Side chain swaps in an antibody against ribosomal protein bS6

The target is small ribosomal subunit protein bS6 from Hydrogenovibrio crunogenus.

Target sequence, whose residues appear without a prefix: MRHYEVVFLVHPDQSEQVPAMIERYRGLIEENGGAIHRLEDWGRRQLAYLINKVHKAHYILMNIECDQETLKELENLFYYNDAVLRDMFIKRNEAVTEPSVMASQKEDKRRGDK

Starting antibody Fv, with heavy (H:) and light (L:) chains each numbered sequentially: VH: QVQLQESGPGLVKPSETLSLTCTVSGFSRKYKFVHWVRQAPGKGLEWLGVIDTSGLAYYNTPFTSRLTISVDTSKNQFSLKLSSVTAADTAVYYCARDNFLANDHWGQGTLVTVSS VL: EIVLTQSPDFQSVTPKEKVTITCRASQSIEFYLHWYQQKPDQSPKLLIKHVYFLDSGIPSRFSGSGSGTDFTLTINSLEAEDAATYYCQQTYVLPLTFGQGTKLEIK

Modelled complex:
């Protein structure tokens, strides 16, 4: 088992599918003995230039623990899902559980936007 | 696995056009952006522009009249042309891939000298 | 255009010491700030993306902090191979811009 930090960007028109996507990935990770140590929904964020003709994307952060087979399967799920614009996997030496700075900003912004 | 390699003439005469090619290998369908950055001798980094594989390009403001960035997807090649060069355009020119708006892979760079 | 001003321009440092480099933006760039290291005659190397996230293979002695306009790169226990020039970059709005650089030398 190794630790990974995962950031992926979802097409803004597909934001409503994010909860179902997260549950699918959680199932894959946990059914194979892994764990999700941090999960944050950063919401829609502006991009400096267009990616796939959109100027916003829905950002998700996950810190996971999984084996290499689970990692490869998750990479394949991102690769074949057209709603996933970008994905990034960063190996970590340990679990990350502390909320990111973006989690605090996301909560404040959500209240303001409502 | 991702590799970028710049190529082109090392010497260009004043008033002529500087032409460079960046060949990219090991890319995936999701890493579709290439940036051009230059560095004059002893100076800092200067962003020139970015292009995606559809050919949509964005340029730094001082270069909008002289700079063209293009792509040939059949060859995985990105090109830079800078017209009407002067000695001020002497620099090392880099191409770089972005991932989440950060340039995680850079070419080795190529020195272009503008000299009469 | 967003100007990034780094401080200091140059610092002579001793191994094992904590080193701090700052980057100040002329307006808020939220978290769209990245740090690069460049050794002599080498290409820039990404260290930290989006203020906080170490790129793959970057030693944990490097860390980033800040938000909005004020950002810091910290090297917790300097090693000799960390002698290099460090650049911040913003990717919040076009045109993308770099700081002027901070050169670290080993005493």
């Amino acid at each position: 088992m190794r630790h990974y930090e995962v950031v992926f960007l979802v097409h803004p028109d597909q934001s409503e599918q994010v909860p179902a996507m997260i549950e699918r990935y959680r199932g894959l990770i946990e059914e194979n003995g892994g764990a999700i140590h941090r999960l944050e929904d950063w919401g829609r964020r502006q991009l400096a230039y267009l990616i796939n003709k959109v100027h916003k994307a829905h950002y998700i952060l996950m810190n996971i623990e999984c084996d290499q087979e689970t990692l490869k399967e998750l990479e394949n799920l991102f690769y074949y899902n057209d709603a996933v614009l970008r994905d990034m996997f960063i190996k970590r030496n340990e679990a990350v559980t502390e909320p990111s700075v973006m989690a605090s900003q996301k909560e404040d912004k959500r209240r303001g936007d409502k | 696995q991702v590799q970028l390699q710049e190529s082109g003439p090392g010497l260009v005469k004043p008033s002529e056009t500087l032409s460079l090619t960046c060949t990219v290998s090991g890319f995936s369908r999701k890493y579709k952006f290439v940036h051009w950055v230059r560095q004059a001798p002893g100076k800092g980094l200067e962003w020139l522009g970015v292009i995606d594989t559809s050919g949509l390009a964005y340029y730094n403001t001082p270069f909008t009249s002289r700079l063209t960035i293009s792509v040939d997807t059949s060859k995985n090649q990105f090109s830079l042309k800078l017209s009407s060069v002067t000695a001020a355009d002497t620099a090392v020119y880099y191409c770089a891939r972005d991932n989440f708006l950060a340039n995680d892979h850079w070419g080795q760079g190529t020195l272009v000298t503008v000299s009469s | 255009e967003i100007v990034l001003t780094q401080s200091p321009d140059f610092q002579s440092v001793t191994p094992k010491e904590k080193v701090t480099i700052t980057c100040r933006a002329s307006q808020s760039i939220e978290f769209y700030l990245h740090w690069y290291q460049q050794k002599p005659d080498q290409s820039p190397k990404l260290l930290i993306k989006h203020v906080y996230f170490l790129d793959s293979g970057i030693p944990s002695r490097f860390s980033g902090s800040g938000s909005g306009t004020d950002f810091t790169l910290t090297i917790n226990s300097l090693e000799a191979e960390d002698a290099a020039t460090y650049y911040c970059q913003q990717t919040y709005v076009l045109p993308l811009t770099f700081g002027q650089g901070t050169k670290l030398e080993i005493k």

All structures and outcomes here are computed predictions, and none has been tested in the lab.

The first variant combines H:Arg29Leu with L:Leu54Ile, and the calculation has no real preference between it and the start. In CDR-H1, arginine rests against the target's Tyr79, whereas leucine finds no lasting partner. In CDR-L2, isoleucine only grazes Ile90 and Arg92, just as leucine does. The starting design remains the running best.

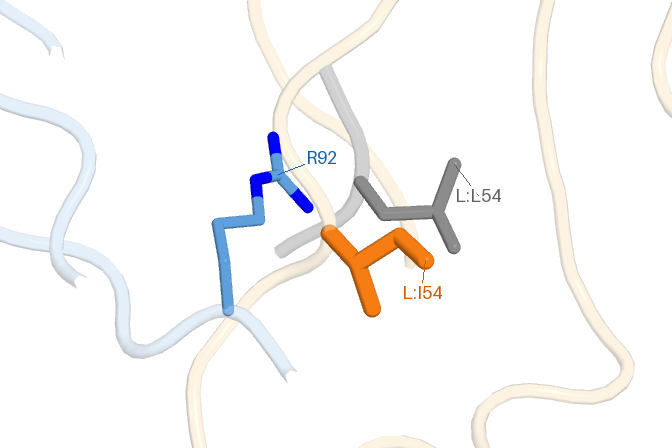
L:Leu54Ile beside target Arg92, with the old side chain in gray, the new one in orange and the target in blue. Here and below, any dashes link polar atoms that lie close in one sampled model; a bond that most other predictions lack is treated as absent in the text.

H:Phe33Met is favored by the calculation and becomes the running best. The CDR-H1 phenylalanine touches Tyr49, Ile51 and Arg86, while methionine here keeps only Tyr49. Packing around that target tyrosine also shifts, with H:Asp98 and L:Leu96 joining in and H:Val50 dropping out. A slim, flexible side chain may let its neighbors settle around the ring more comfortably.

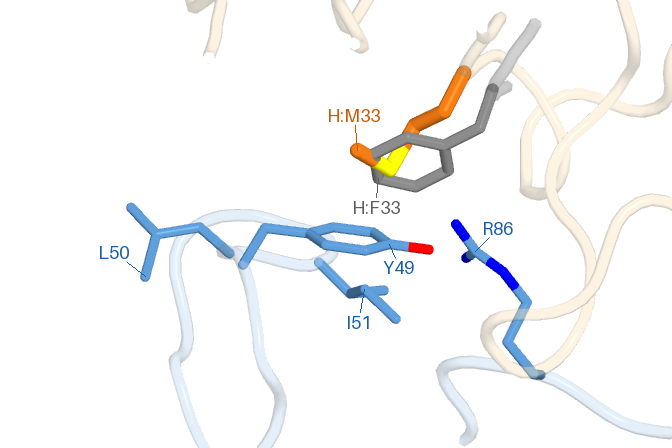
H:Phe33Met with target Tyr49, Leu50, Ile51 and Arg86.

Pairing H:Ser28Val with L:Leu96Tyr gives a strongly disfavored variant. Beforehand, the CDR-H1 serine just brushes Tyr79 and the CDR-L3 leucine lies against Tyr49. Afterward, the antibody cannot be placed on the target reliably. An added aromatic ring could crowd Tyr49, but the effects of the two swaps cannot be separated.

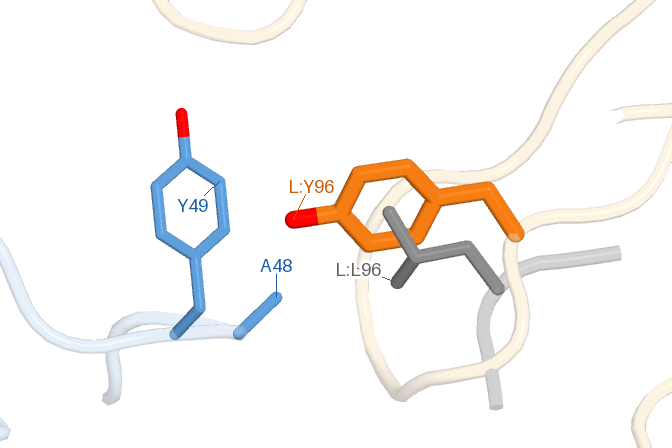
L:Leu96Tyr near target Ala48 and Tyr49.

With L:Phe31Ile, the calculation comes out about even, so the phenylalanine stays. Either side chain at this CDR-L1 position leans on Met102 in a target helix, and the variant adds a contact between H:Phe100 and Phe8. A nonpolar side chain seems to be enough here, with or without a ring.

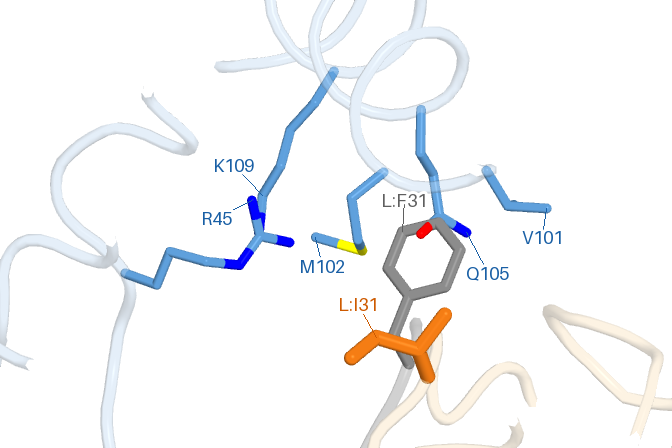
L:Phe31Ile among target Arg45, Val101, Met102, Gln105 and Lys109.

The calculation disfavors H:Asp98Tyr. This CDR-H3 aspartate sits against Tyr49 and forms a hydrogen bond with it, and with tyrosine in its place no dependable model of the complex emerges. A short carboxylate is a natural acceptor for a tyrosine hydroxyl, and a much larger ring probably cannot reproduce that geometry.

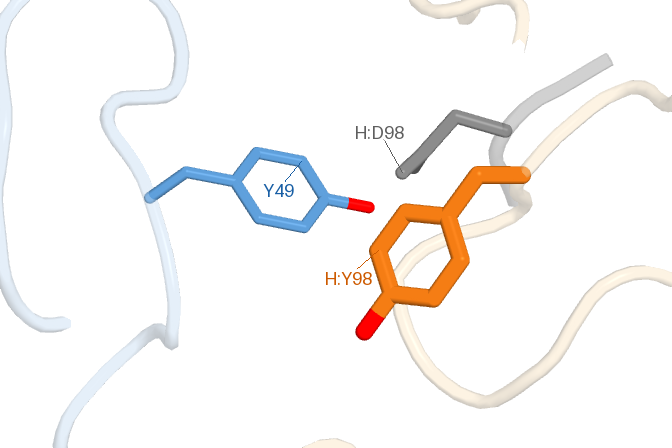
H:Asp98Tyr next to target Tyr49.

H:Leu101Met, also in CDR-H3, is favored and joins H:Met33 in the running best. Leucine meets Tyr49 and Ile51, and methionine keeps both while extending to Leu47. Its longer, unbranched chain plausibly follows this nonpolar target loop more closely. Elsewhere, L:Tyr32 gains a hydrogen bond to Tyr59, while L:Tyr52 parts from Val101 and L:Phe53 from Trp42.

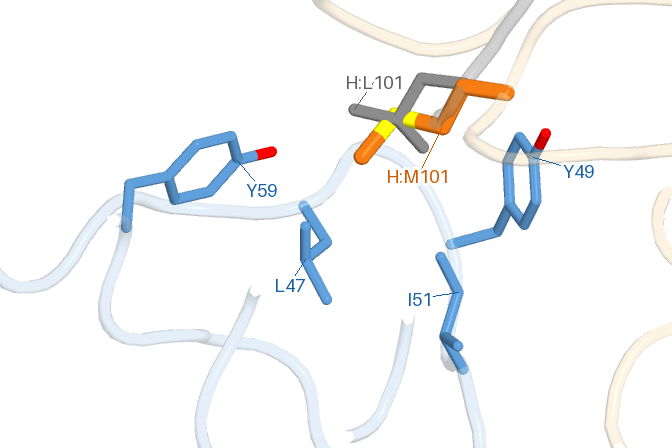
H:Leu101Met with target Leu47, Tyr49, Ile51 and Tyr59.

One position along, H:Ala102Gly is disfavored by the calculation. Neither residue has a steady hold on the target, so direct contacts do not explain the result. However, the three light chain changes that accompany H:Met101 all reverse, including the bond to Tyr59. Glycine allows more backbone freedom and may loosen CDR-H3.

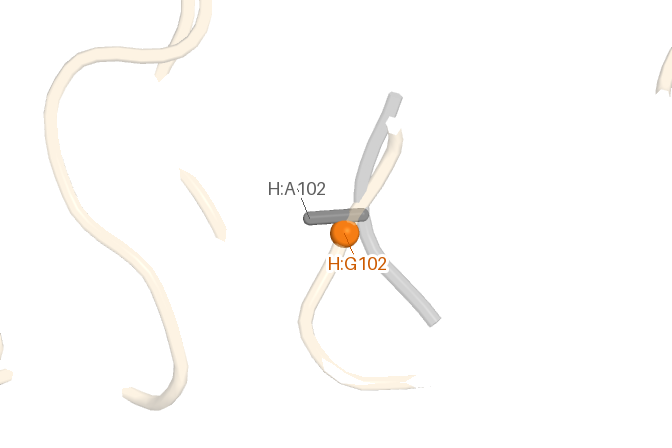
H:Ala102Gly, with no target residue close enough to be drawn.

The variant carrying H:Tyr31Phe is disfavored. Both rings lie against the target's Arg86, but only tyrosine makes a hydrogen bond from CDR-H1 to the backbone of Asp87, in a strand. Since the swap removes nothing but the hydroxyl, losing that bond is the likely cost.

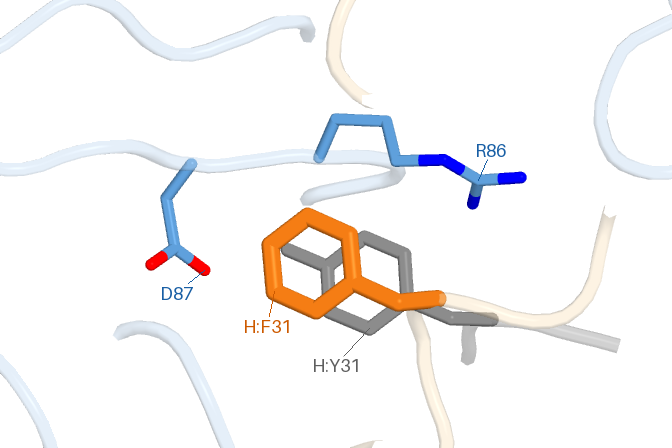
H:Tyr31Phe beside target Arg86 and Asp87.

Next comes H:Lys30Trp, which the calculation disfavors. The CDR-H1 lysine forms hydrogen bonds to the backbone of Phe78 and Val84, rests on Tyr79, and bonds to Arg86 through its own backbone. Tryptophan sustains none of this, and the bond from L:Tyr32 to Tyr59 goes too. Lysine's ammonium group can serve several carbonyls at once, a job that a bulky indole seems unable to take over.

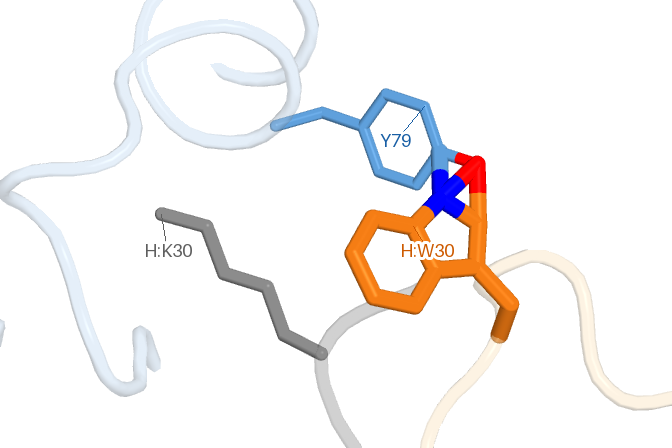
H:Lys30Trp near target Tyr79, with the old binder laid onto the new pose.

Together, H:His35Thr and L:Leu96Lys are strongly disfavored. The CDR-H1 histidine offers Tyr49 both packing and a hydrogen bond, and threonine supplies neither. Lysine still touches Tyr49, as L:Leu94 now does, but it brings a charge to a spot that held a nonpolar side chain. The bond from L:Tyr32 to Tyr59 is also lost. Either swap, or both, could be responsible.

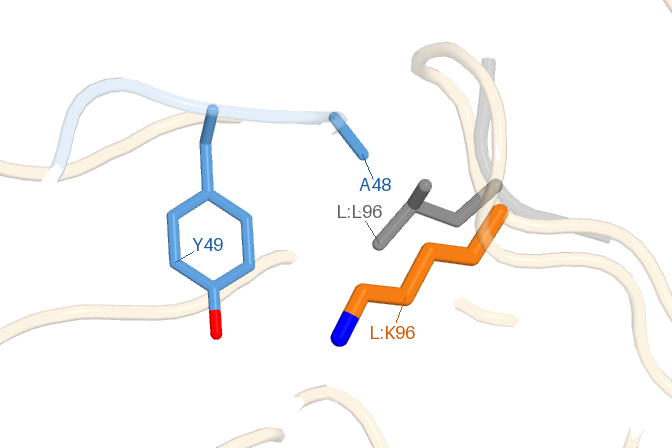
L:Leu96Lys with target Ala48 and Tyr49.

The calculation strongly disfavors H:Asp98Ile. Isoleucine has no side chain group to replace the aspartate's hydrogen bond to Tyr49, and the antibody's placement becomes uncertain. With both an aromatic and an aliphatic replacement faring worse, this position appears to need a small polar acceptor.

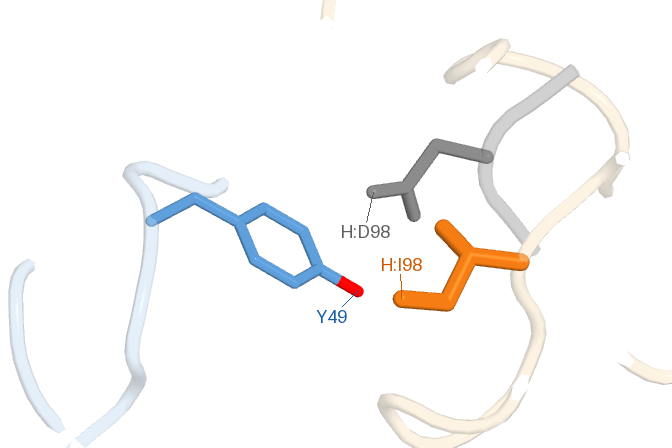
H:Asp98Ile beside target Tyr49.

In CDR-L1, L:Tyr32Glu is disfavored. Tyrosine forms hydrogen bonds with Tyr59 and the backbone of Gln46, both in target strands. Glutamate instead lies against Arg111 and makes a salt bridge with it. That arginine is near the end of the target chain, where a possibly mobile, exposed ion pair may be a poor trade for bonds to the folded body.

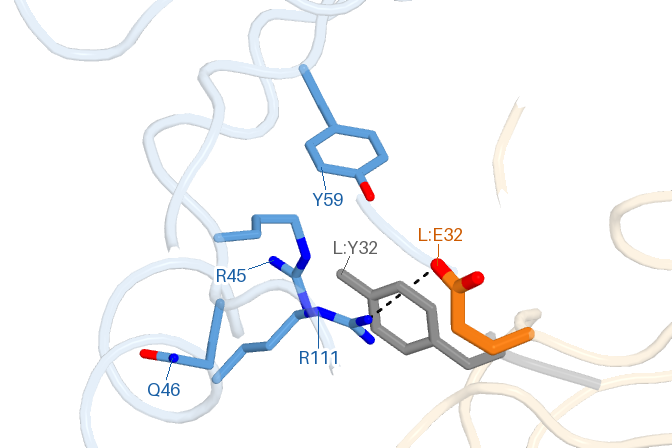
L:Tyr32Glu among target Arg45, Gln46, Tyr59 and Arg111.

The CDR-H2 pair H:Leu56Ile and H:Tyr58Glu is strongly favored by the calculation, and both swaps enter the running best. Isoleucine keeps leucine's contact with Leu50. Glutamate gives up tyrosine's hydrogen bond to the Leu50 backbone and only skims Tyr49, where the ring had packed. The new contacts are in the light chain: L:Tyr52 meets Glu5, L:Phe53 meets Phe89, and L:Leu94 meets Tyr49. Removing a large ring may let the whole Fv sit better, although neither swap can be credited alone.

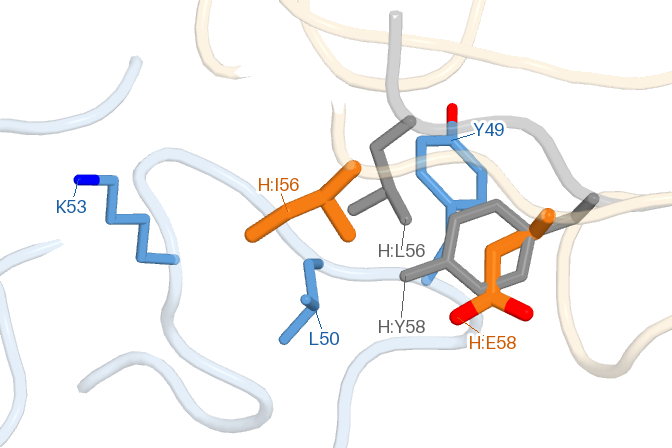
H:Tyr58Glu and H:Leu56Ile with target Tyr49, Leu50 and Lys53.

H:Arg29Ser is neither favored nor disfavored, and it is not kept. By now the arginine touches Tyr79 and Tyr80, bonds to the Tyr79 backbone and forms a salt bridge with Asp82. Serine loses all of that. H:Lys30 also stops packing against Tyr79, and L:Leu94 against Tyr49, while H:Ser54 picks up Lys53. The contacts do not explain why so much can go at no apparent cost.

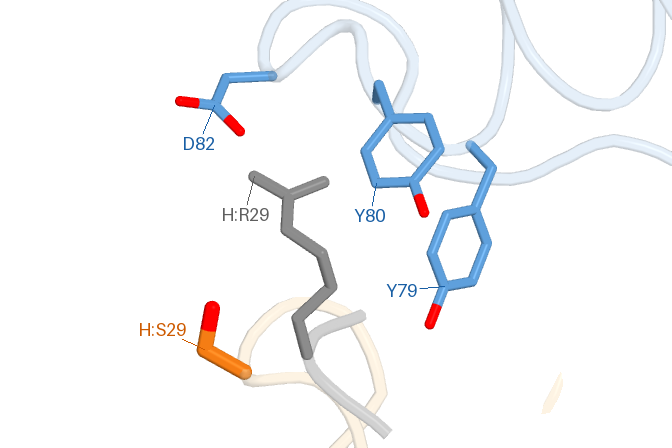
H:Arg29Ser near target Tyr79, Tyr80 and Asp82.

For H:Met33Leu, the result is a disfavored variant. Methionine at this stage reaches Tyr49 and Ile51, but leucine reaches only Tyr49, and H:Arg29 loses its links to Tyr79 and Asp82. Since methionine is preferred to both phenylalanine and leucine, its flexible, unbranched shape probably matters beyond simple hydrophobicity.

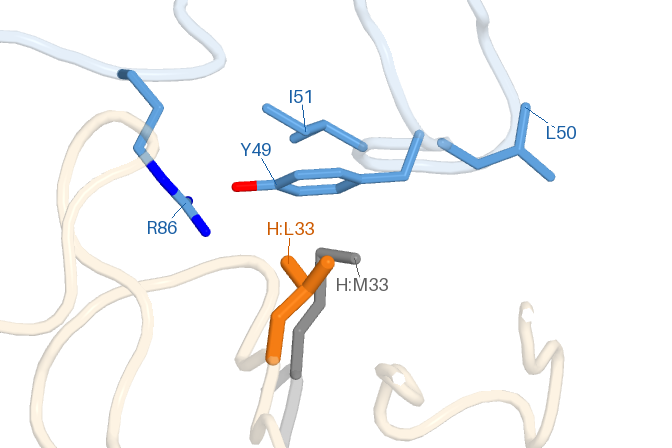
H:Met33Leu with target Tyr49, Leu50, Ile51 and Arg86.

The best design overall carries H:Phe33Met, H:Leu56Ile, H:Tyr58Glu and H:Leu101Met. It is strongly favored over the start, and its interface is predicted with confidence.

Final sequence: VH: QVQLQESGPGLVKPSETLSLTCTVSGFSRKYKMVHWVRQAPGKGLEWLGVIDTSGIAEYNTPFTSRLTISVDTSKNQFSLKLSSVTAADTAVYYCARDNFMANDHWGQGTLVTVSS VL: EIVLTQSPDFQSVTPKEKVTITCRASQSIEFYLHWYQQKPDQSPKLLIKHVYFLDSGIPSRFSGSGSGTDFTLTINSLEAEDAATYYCQQTYVLPLTFGQGTKLEIK

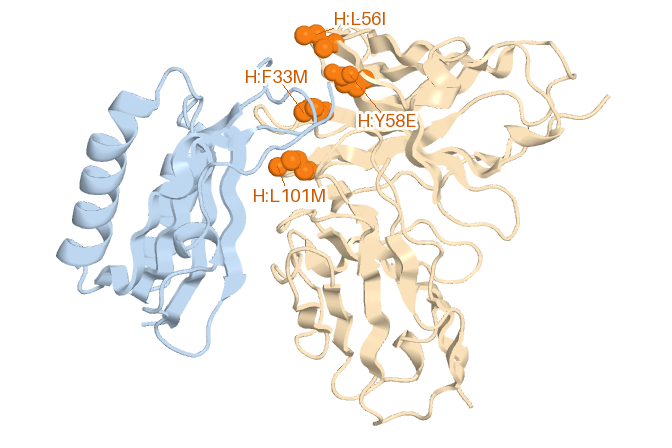
The whole final complex, with the target in pale blue, the binder in pale orange and the side chains that differ from the start as orange spheres.

Against this target, the predictions favor a binder that surrounds Tyr49 and covers the nonpolar loop around it. That means flexible methionines at H:33 and H:101 and a small hydrogen bond acceptor, aspartate, at H:98. H:His35 and L:Leu96 line the same site, and isoleucine at H:56 with glutamate at H:58 is preferred nearby, though the evidence for these four comes only from paired swaps.

Away from that loop, the predictions favor side chains able to donate hydrogen bonds: lysine at H:30 and tyrosines at H:31 and L:32, although the H:Tyr31 bond is absent from the final model. H:Phe100 and L:Phe53 cover the strands around Val7 and Met88, but no variant tests them. H:29 and L:31 appear tolerant of change. The swaps to avoid are those that put bulk at H:98 or H:30, remove either of those tyrosines, branch the side chain at H:33, or place glycine at H:102.